# Mutating an antibody Fv against bovine oocyte-expressed protein homolog

The target is oocyte-expressed protein homolog from Bos taurus: MVDNAGDYEARGDRLLGFPLPSPRVRIRPWWFPAQELRNPLVFFLEAWLADLIFGPDRALVPEMEWMSQALLMVDAVDAGNLVEVTVFARPAVQRQVKSVLLSQASVHREQRARAEKMEQLEEFLKAQAPGPQVPQHPVA

The starting Fv is: VH: QVQLQESGPGLVKPSQTLSLTCSFSGFSLTSDDDNVGWIRQPSGKGLEWLAHIYSGDLKLYNPSLKSRLTISKDTSKNQVSLKITSVTAADTAVYFCAHDNGSITGSDYWGQGTLVTVSS VL: DIQMTQSTSSLSASVGDRVTITCRASQSINGLLNWYQQKPGKAVKLLIYYASNLQSGVPSRFSGSGSGTDYTLTISSLQQEDFATYFCQQNGIFLSTFGQGTKLEIK

The predicted pose of the binder on its target:
């Protein structure tokens, strides 16, 4: 079951399991306390962020887990439009991990928005360049 | 306004535990945007990140050193501590603490550093 | 595990020169790169964050650029006070690594 973070899931608890989702339960590493497997925090990110944050094929996740002593699951959902991030740790650590991941997600969103603005500017400037078009009217 | 200052033993014998304290002012570890990190620099060498601690007690350790590191905080005293066990000459370095800003993901304020020498 | 490489360990330059320092990441870091200045006897100073954003109080002669794996710090007209060691840093959410440093020396 997810604590306050479950409320952010927009009533996902109605038809989804309120305990941990069964098919996504992880094998517990030896260093991880069993009692912290209860009541994970679950939240969602856009799927394009997964490679940037967690690496290709989630390659960075094992090192992130070791560094933080939290467990992370990152699963594609919503036909691949989203990833579901599950955090196993003490509740205060869960919230901090989510906060840190959301902060990095915001940085990536900002950089993508900046890149899109530059692309739009470049398209605008290219449309201003003379092609086979003729001037609309002669001006003195 | 943000200030950090490291304090440490100066000299530590091999195999002992090195204990460092970072005292800071101008912020508190009560916000998700404020965290404190430790970085070290051996003489004539580059910077090596060691650990970070956040207000929510998330602790991040350099994976290659994690078994020897312990970071902790005392929020009421505005202090962060770092312990390094089983030190060797390779741990001789200047040790810095720094404020890390979650909004810019960078260490925007650093202490002056404290030299620790591991020698018999 | 992301490694940061500054291929030049030492640079010699004169006041007024344009100086470029490079940093390469072992994998794409999407602009999560910072630049720092270190002078003997002084606190380390953040210059650039997110590859190209100038930190408050840093002179406008400093600029950063790059994307993917390749990043640069540029000093457009070198001043006497700019002789220092410069470090890049990849600062992802959990993983933080520094380049080896580039020492900028007076010619």
């Amino acid at each position: 079951m997810v604590d306050n973070a479950g409320d952010y899931e927009a009533r996902g608890d109605r038809l989804l399991g309120f305990p941990l989702p069964s098919p996504r339960v992880r094998i517990r590493p030896w260093w991880f306390p069993a009692q912290e497997l209860r009541n994970p925090l679950v939240f969602f990110l856009e799927a394009w962020l997964a490679d940037l944050i967690f690496g290709p094929d989630r390659a960075l996740v094992p090192e992130m887990e070791w560094m933080s002593q939290a467990l992370l699951m990152v699963d594609a959902v919503d036909a691949g439009n989203l990833v579901e991030v599950t955090v196993f740790a003490r509740p205060a650590v869960q919230r901090q991990v989510k906060s840190v991941l959301l902060s990095q997600a915001s940085v990536h969103r900002e950089q993508r928005a900046r890149a899109e603005k530059m692309e739009q500017l470049e398209e605008f400037l290219k449309a201003q360049a003379p092609g086979p078009q003729v001037p609309q009217h002669p001006v003195a | 306004q943000v200030q950090l200052q490291e304090s440490g033993p100066g000299l530590v014998k091999p195999s002992q535990t090195l204990s460092l304290t970072c005292s800071f002012s101008g912020f508190s570890l009560t916000s998700d945007d404020d965290n404190v990190g430790w970085i070290r620099q051996p003489s004539g060498k580059g910077l090596e990140w060691l650990a970070h601690i956040y207000s929510g007690d998330l602790k991040l350790y350099n994976p290659s050193l994690k078994s020897r590191l312990t970071i902790s905080k005392d929020t009421s005293k505005n202090q962060v501590s770092l312990k390094i066990t089983s030190v060797t000459a390779a741990d001789t370095a200047v040790y810095f603490c720094a404020h890390d800003n979650g909004s810019i993901t960078g260490s925007d304020y650093w202490g002056q550093g404290t030299l620790v020498t591991v020698s018999s | 595990d992301i490694q940061m490489t500054q291929s030049t360990s030492s640079l010699s330059a004169s006041v007024g020169d344009r100086v470029t320092i490079t940093c390469r990441a072992s994998q794409s870091i999407n602009g999560l790169l910072n630049w720092y200045q270190q002078k003997p006897g002084k606190a380390v100073k953040l210059l650039i964050y997110y590859a190209s954003n100038l930190q408050s109080g840093v002179p406008s002669r400093f600029s950063g650029s790059g994307s993917g794996t390749d990043y640069t710090l540029t000093i457009s007209s070198l001043q006497q006070e700019d002789f220092a060691t410069y470090f890049c840093q990849q600062n992802g959410i959990f993983l933080s690594t520094f380049g080896q440093g580039t020492k900028l020396e007076i010619k």

All structures and outcomes here are computed predictions, untested by experiment. H: and L: mark the binder's heavy and light chains, each numbered sequentially; target residues have no prefix.

## The site

The site is mostly helical. Hydrophobic Met64, Met67, Val97 and Val100 lie near polar Gln96 and Gln104 and charged Glu63 and Arg90. CDR-L3 covers the methionines, while CDR-H2 gathers around Gln96. Each trial mutates the incumbent, the best design so far, and is compared with it.

## Trial 1: H:Thr105Ile

H:Thr105Ile leaves predicted binding unchanged. In CDR-H3, threonine only grazes Val107, whereas the larger isoleucine rests against Ser103, Gln104 and Val107. The extra packing does not displace the incumbent.

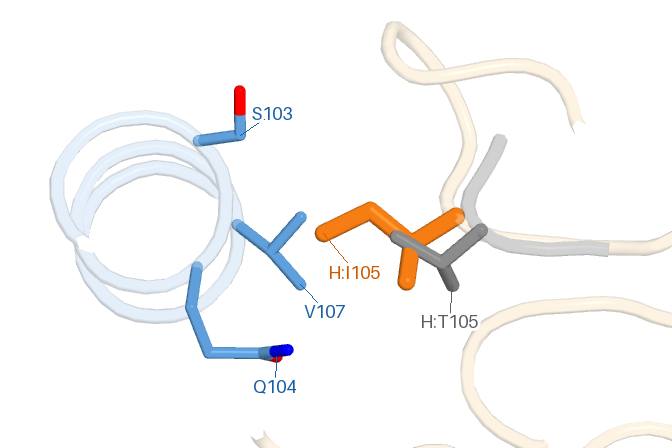
H:Thr105Ile beside Ser103, Gln104 and Val107, with the old side chain gray, the new orange and target residues blue. These views use one predicted model apiece and draw its polar contacts as dashes; the text goes by what most predictions agree on, which may be fewer bonds.

## Trial 2: L:Gly92Tyr

With L:Gly92Tyr, predicted binding holds level. This CDR-L3 glycine hardly reaches Gln104; tyrosine lies against Leu52 and Leu60 and hydrogen-bonds to the Leu52 backbone. Some CDR-H2 contacts disappear, possibly offsetting these, and the start remains the incumbent.

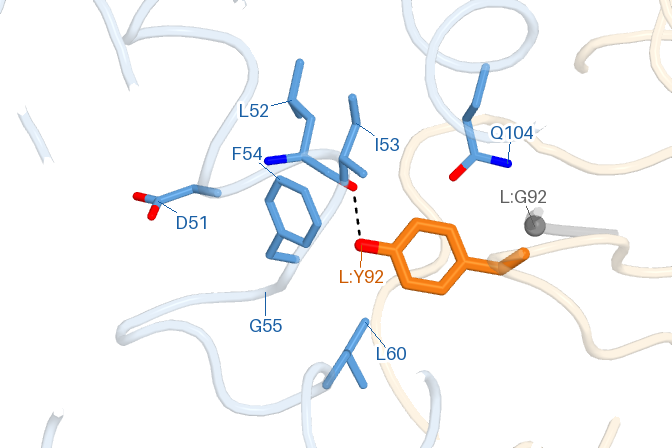
L:Gly92Tyr with Leu52, Leu60 and Gln104.

## Trial 3: H:Leu60Phe/L:Ile93Thr

H:Leu60Phe/L:Ile93Thr gives a predicted loss and is dropped. The CDR-H2 phenylalanine keeps leucine's Ser68 contact and adds Met67. In CDR-L3, isoleucine touches Ile53, Met64, Val100, Leu101 and Gln104, but threonine retains only Met64. Either lost packing or the added ring could be responsible.

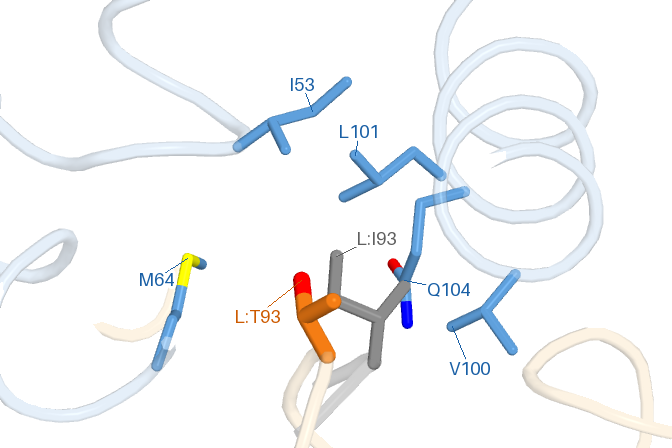
L:Ile93Thr among Ile53, Met64, Val100, Leu101 and Gln104.

## Trial 4: L:Tyr50Ser

Predicted binding is unchanged by L:Tyr50Ser, so tyrosine stays. This CDR-L2 position trades packing against Val107 for backbone hydrogen bonds to Gln111 and Arg114, plausibly an even exchange at a polar edge.

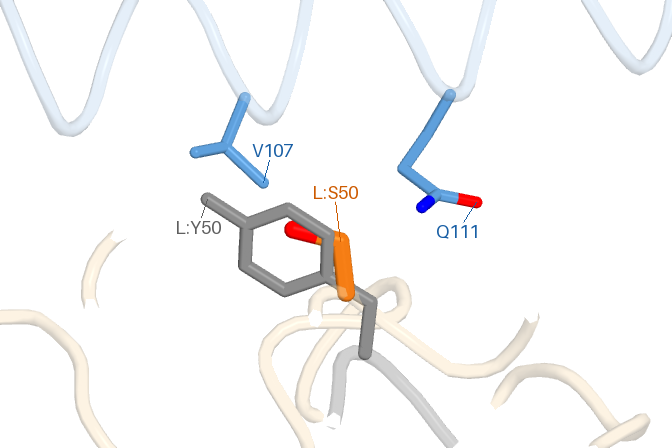
L:Tyr50Ser near Val107 and Gln111.

## Trial 5: H:Ser55His/H:Leu58Thr

H:Ser55His/H:Leu58Thr reduces predicted binding and is discarded. Within CDR-H2, histidine loses serine's hydrogen bond to Gln96 and finds no lasting partner. Threonine replaces leucine's packing against Ser68, Gln96 and Val97 with a hydrogen bond to Arg95. The Fv docks differently, suggesting that this loop helps orient it.

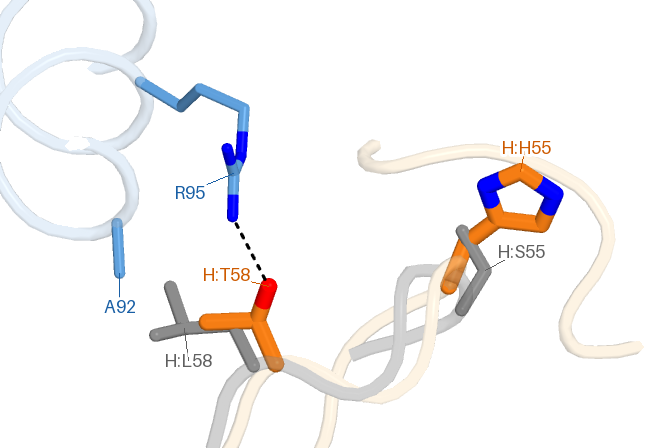
H:Ser55His/H:Leu58Thr near Ala92 and Arg95, with the old binder overlaid on the new pose.

## Trial 6: H:Leu60Thr

H:Leu60Thr makes no appreciable difference to predicted binding and is not kept. Its contact moves from Ser68 to Met67, and a smaller, more polar side chain appears acceptable here.

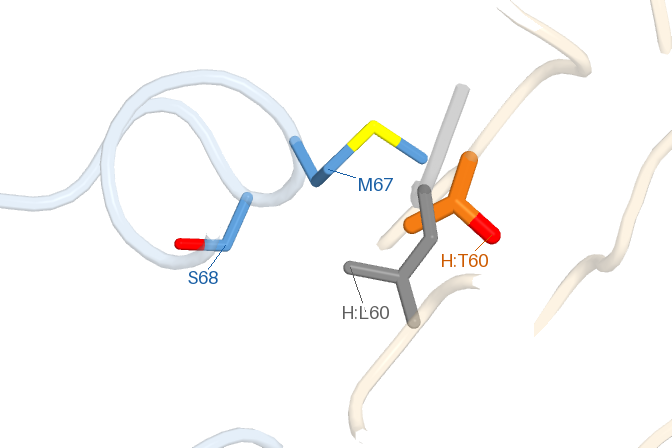
H:Leu60Thr beside Met67 and Ser68.

## Trial 7: H:Thr105Ile/L:Gly92Tyr

H:Thr105Ile/L:Gly92Tyr improves predicted binding and becomes the incumbent. Two marginal contacts become substantial: isoleucine covers Ser103, Gln104 and Val107, while tyrosine meets Leu52 and Leu60 and bonds to the Leu52 backbone. Each mutation is neutral alone, so two small contributions probably add up.

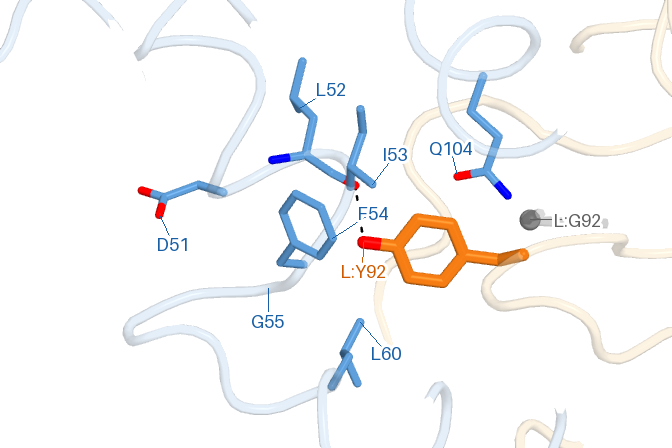
L:Gly92Tyr shown with Leu52, Leu60 and Gln104.

## Trial 8: H:Gly56Met/L:Phe94Asn

A large predicted loss follows H:Gly56Met/L:Phe94Asn, and the incumbent stands. Methionine touches Ala92 but lacks glycine's backbone hydrogen bond to Gln96. In CDR-L3, phenylalanine's contacts with Met64, Met67 and Val100 give way to asparagine's packing and hydrogen bonds at Met67 and Ser68, and the pose changes. Uncovering hydrophobic surface may be costly, as may crowding CDR-H2; the pair cannot separate these effects.

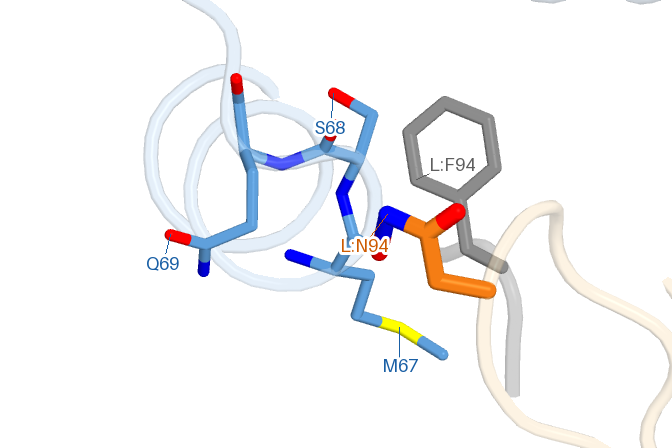
L:Phe94Asn near Met67, Ser68 and Gln69, with the old binder overlaid on the new pose.

## Trial 9: H:Ile105Arg/L:Tyr50Leu

After H:Ile105Arg/L:Tyr50Leu, predicted binding is about the same, and neither is kept. Arginine gives up isoleucine's packing without settling on a partner. Leucine retains Val107 but loses tyrosine's contacts with His108 and Gln111. The contacts do not explain why this costs so little.

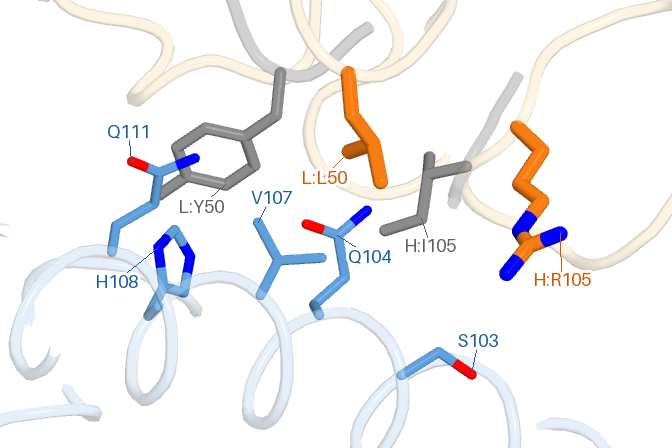
H:Ile105Arg/L:Tyr50Leu along Ser103, Gln104, Val107, His108 and Gln111.

## Trial 10: H:Lys59Met/L:Tyr92Gly

H:Lys59Met/L:Tyr92Gly leaves predicted binding steady and the incumbent in place. In CDR-H2, lysine and methionine both merely brush Met67. Glycine surrenders the Leu52 and Leu60 contacts, consistent with tyrosine contributing only modestly by itself.

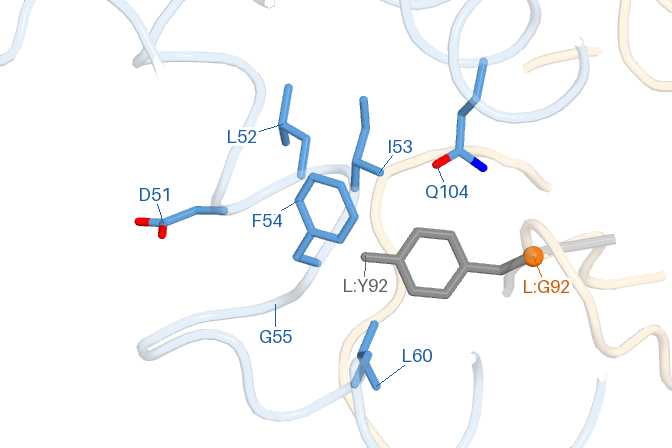
L:Tyr92Gly with Leu52, Leu60 and Gln104.

## Trial 11: H:Gly102Leu

H:Gly102Leu brings a predicted gain and is carried forward. In CDR-H3, glycine offers only a backbone hydrogen bond to Ser103. Leucine preserves it and adds packing against Ser99 and Val100. The likely benefit is covering more of the helix without sacrificing a polar interaction.

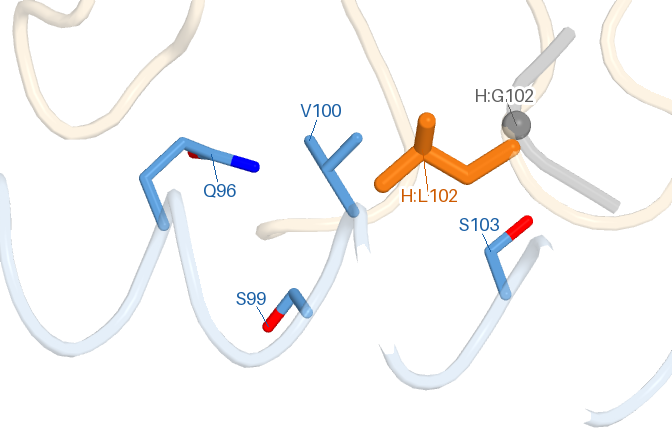
H:Gly102Leu beside Gln96, Ser99, Val100 and Ser103.

## Trial 12: H:Leu58Tyr/L:Tyr50Leu

Predicted binding is sharply reduced by H:Leu58Tyr/L:Tyr50Leu, which is rejected. H:Tyr58 reaches Val93 and bonds to the Ser68 backbone but loses leucine's Val97 contact. L:Leu50 keeps Val107 and loses His108. Its tolerance in trial 9 casts suspicion on the bulkier H:Tyr58, although that mutation is not tested alone.

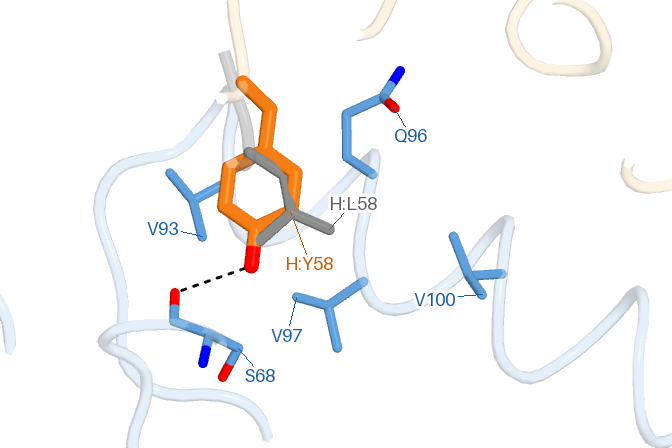
H:Leu58Tyr among Ser68, Val93, Gln96 and Val97.

## Trial 13: L:Ile93Asn/L:Phe94Leu

L:Ile93Asn/L:Phe94Leu yields neither a predicted gain nor a loss and is set aside. Asparagine abandons isoleucine's Met64 and Gln104 contacts and only skims Leu60. Leucine loses phenylalanine's Ser68 and Val100 contacts but still covers Met64 and Met67, suggesting that this patch does not require an aromatic ring.

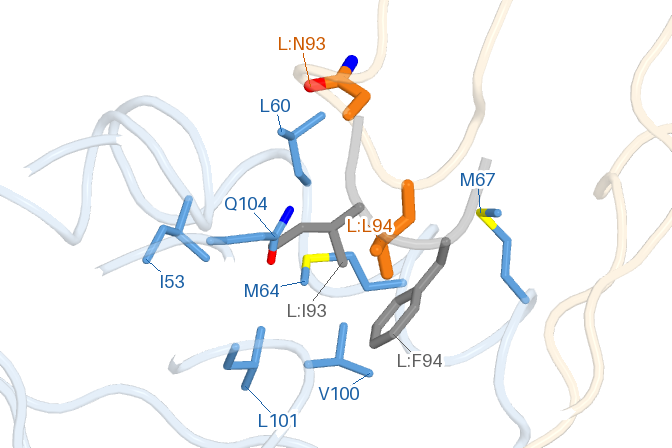
L:Ile93Asn/L:Phe94Leu near Leu60, Met64, Met67, Val100 and Gln104.

## Trial 14: H:Asp32Glu/L:Leu95Arg

H:Asp32Glu/L:Leu95Arg slightly improves predicted binding, and both join the incumbent. In CDR-H1, glutamate keeps aspartate's Gln96 and Ser99 contacts and, being one methylene longer, reaches a salt bridge with target Arg95. In CDR-L3, arginine preserves leucine's Met67 packing and pairs with Glu63. Either charge pair may supply the small benefit.

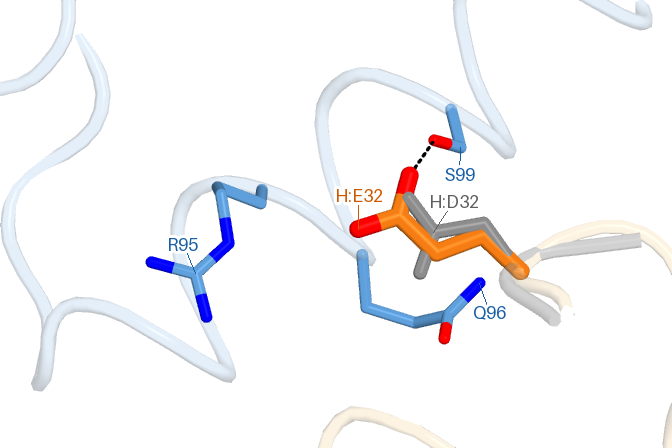
H:Asp32Glu beside target Arg95, Gln96 and Ser99.

## Trial 15: H:Gly56Ser/L:Tyr92Arg

With H:Gly56Ser/L:Tyr92Arg, predicted binding is unchanged, so the incumbent holds. Serine still bonds to Gln96 and adds Arg90 and Ala92 contacts. Arginine keeps Leu60 and bonds to the Asp51 and Leu52 backbones, but loses tyrosine's packing against Leu52. Added hydrogen bonds may merely repay the cost of displacing water.

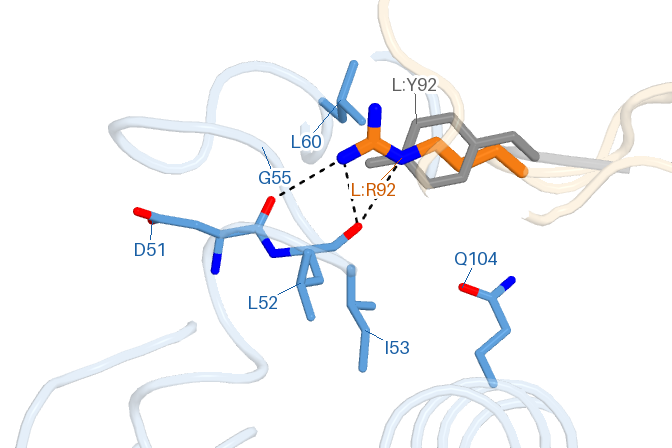
L:Tyr92Arg with Asp51, Leu52, Leu60 and Gln104.

## The resulting design

The best design is that of trial 14, with predicted binding greatly improved over the start. It carries H:Asp32Glu/H:Gly102Leu/H:Thr105Ile/L:Gly92Tyr/L:Leu95Arg.

Its sequence is: VH: QVQLQESGPGLVKPSQTLSLTCSFSGFSLTSEDDNVGWIRQPSGKGLEWLAHIYSGDLKLYNPSLKSRLTISKDTSKNQVSLKITSVTAADTAVYFCAHDNLSIIGSDYWGQGTLVTVSS VL: DIQMTQSTSSLSASVGDRVTITCRASQSINGLLNWYQQKPGKAVKLLIYYASNLQSGVPSRFSGSGSGTDYTLTISSLQQEDFATYFCQQNYIFRSTFGQGTKLEIK

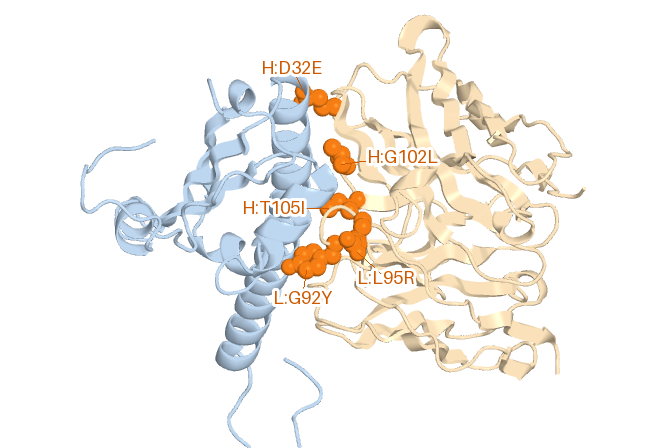
The final complex, with the target pale blue, the binder pale orange and side chains differing from the start as orange spheres.

## What this target wants

The predictions favor broad hydrophobic coverage of the helices. H:Leu102 against Ser99 and Val100 has the clearest individual support. H:Ile105 near Val107 and L:Tyr92 at Leu52 and Leu60 help together, though each position accepts alternatives. Complementary charges, H:Glu32 facing target Arg95 and L:Arg95 facing Glu63, jointly add a slight predicted gain.

They also favor keeping phenylalanine or leucine at L:94 over Met64 and Met67, leucine at H:58 against Val97, and small residues at H:55 and H:56 beside Gln96. On the evidence of paired mutations, avoid bulky residues at H:55 and H:56, threonine or tyrosine at H:58, a small polar residue at L:94, and H:Phe60 combined with L:Thr93.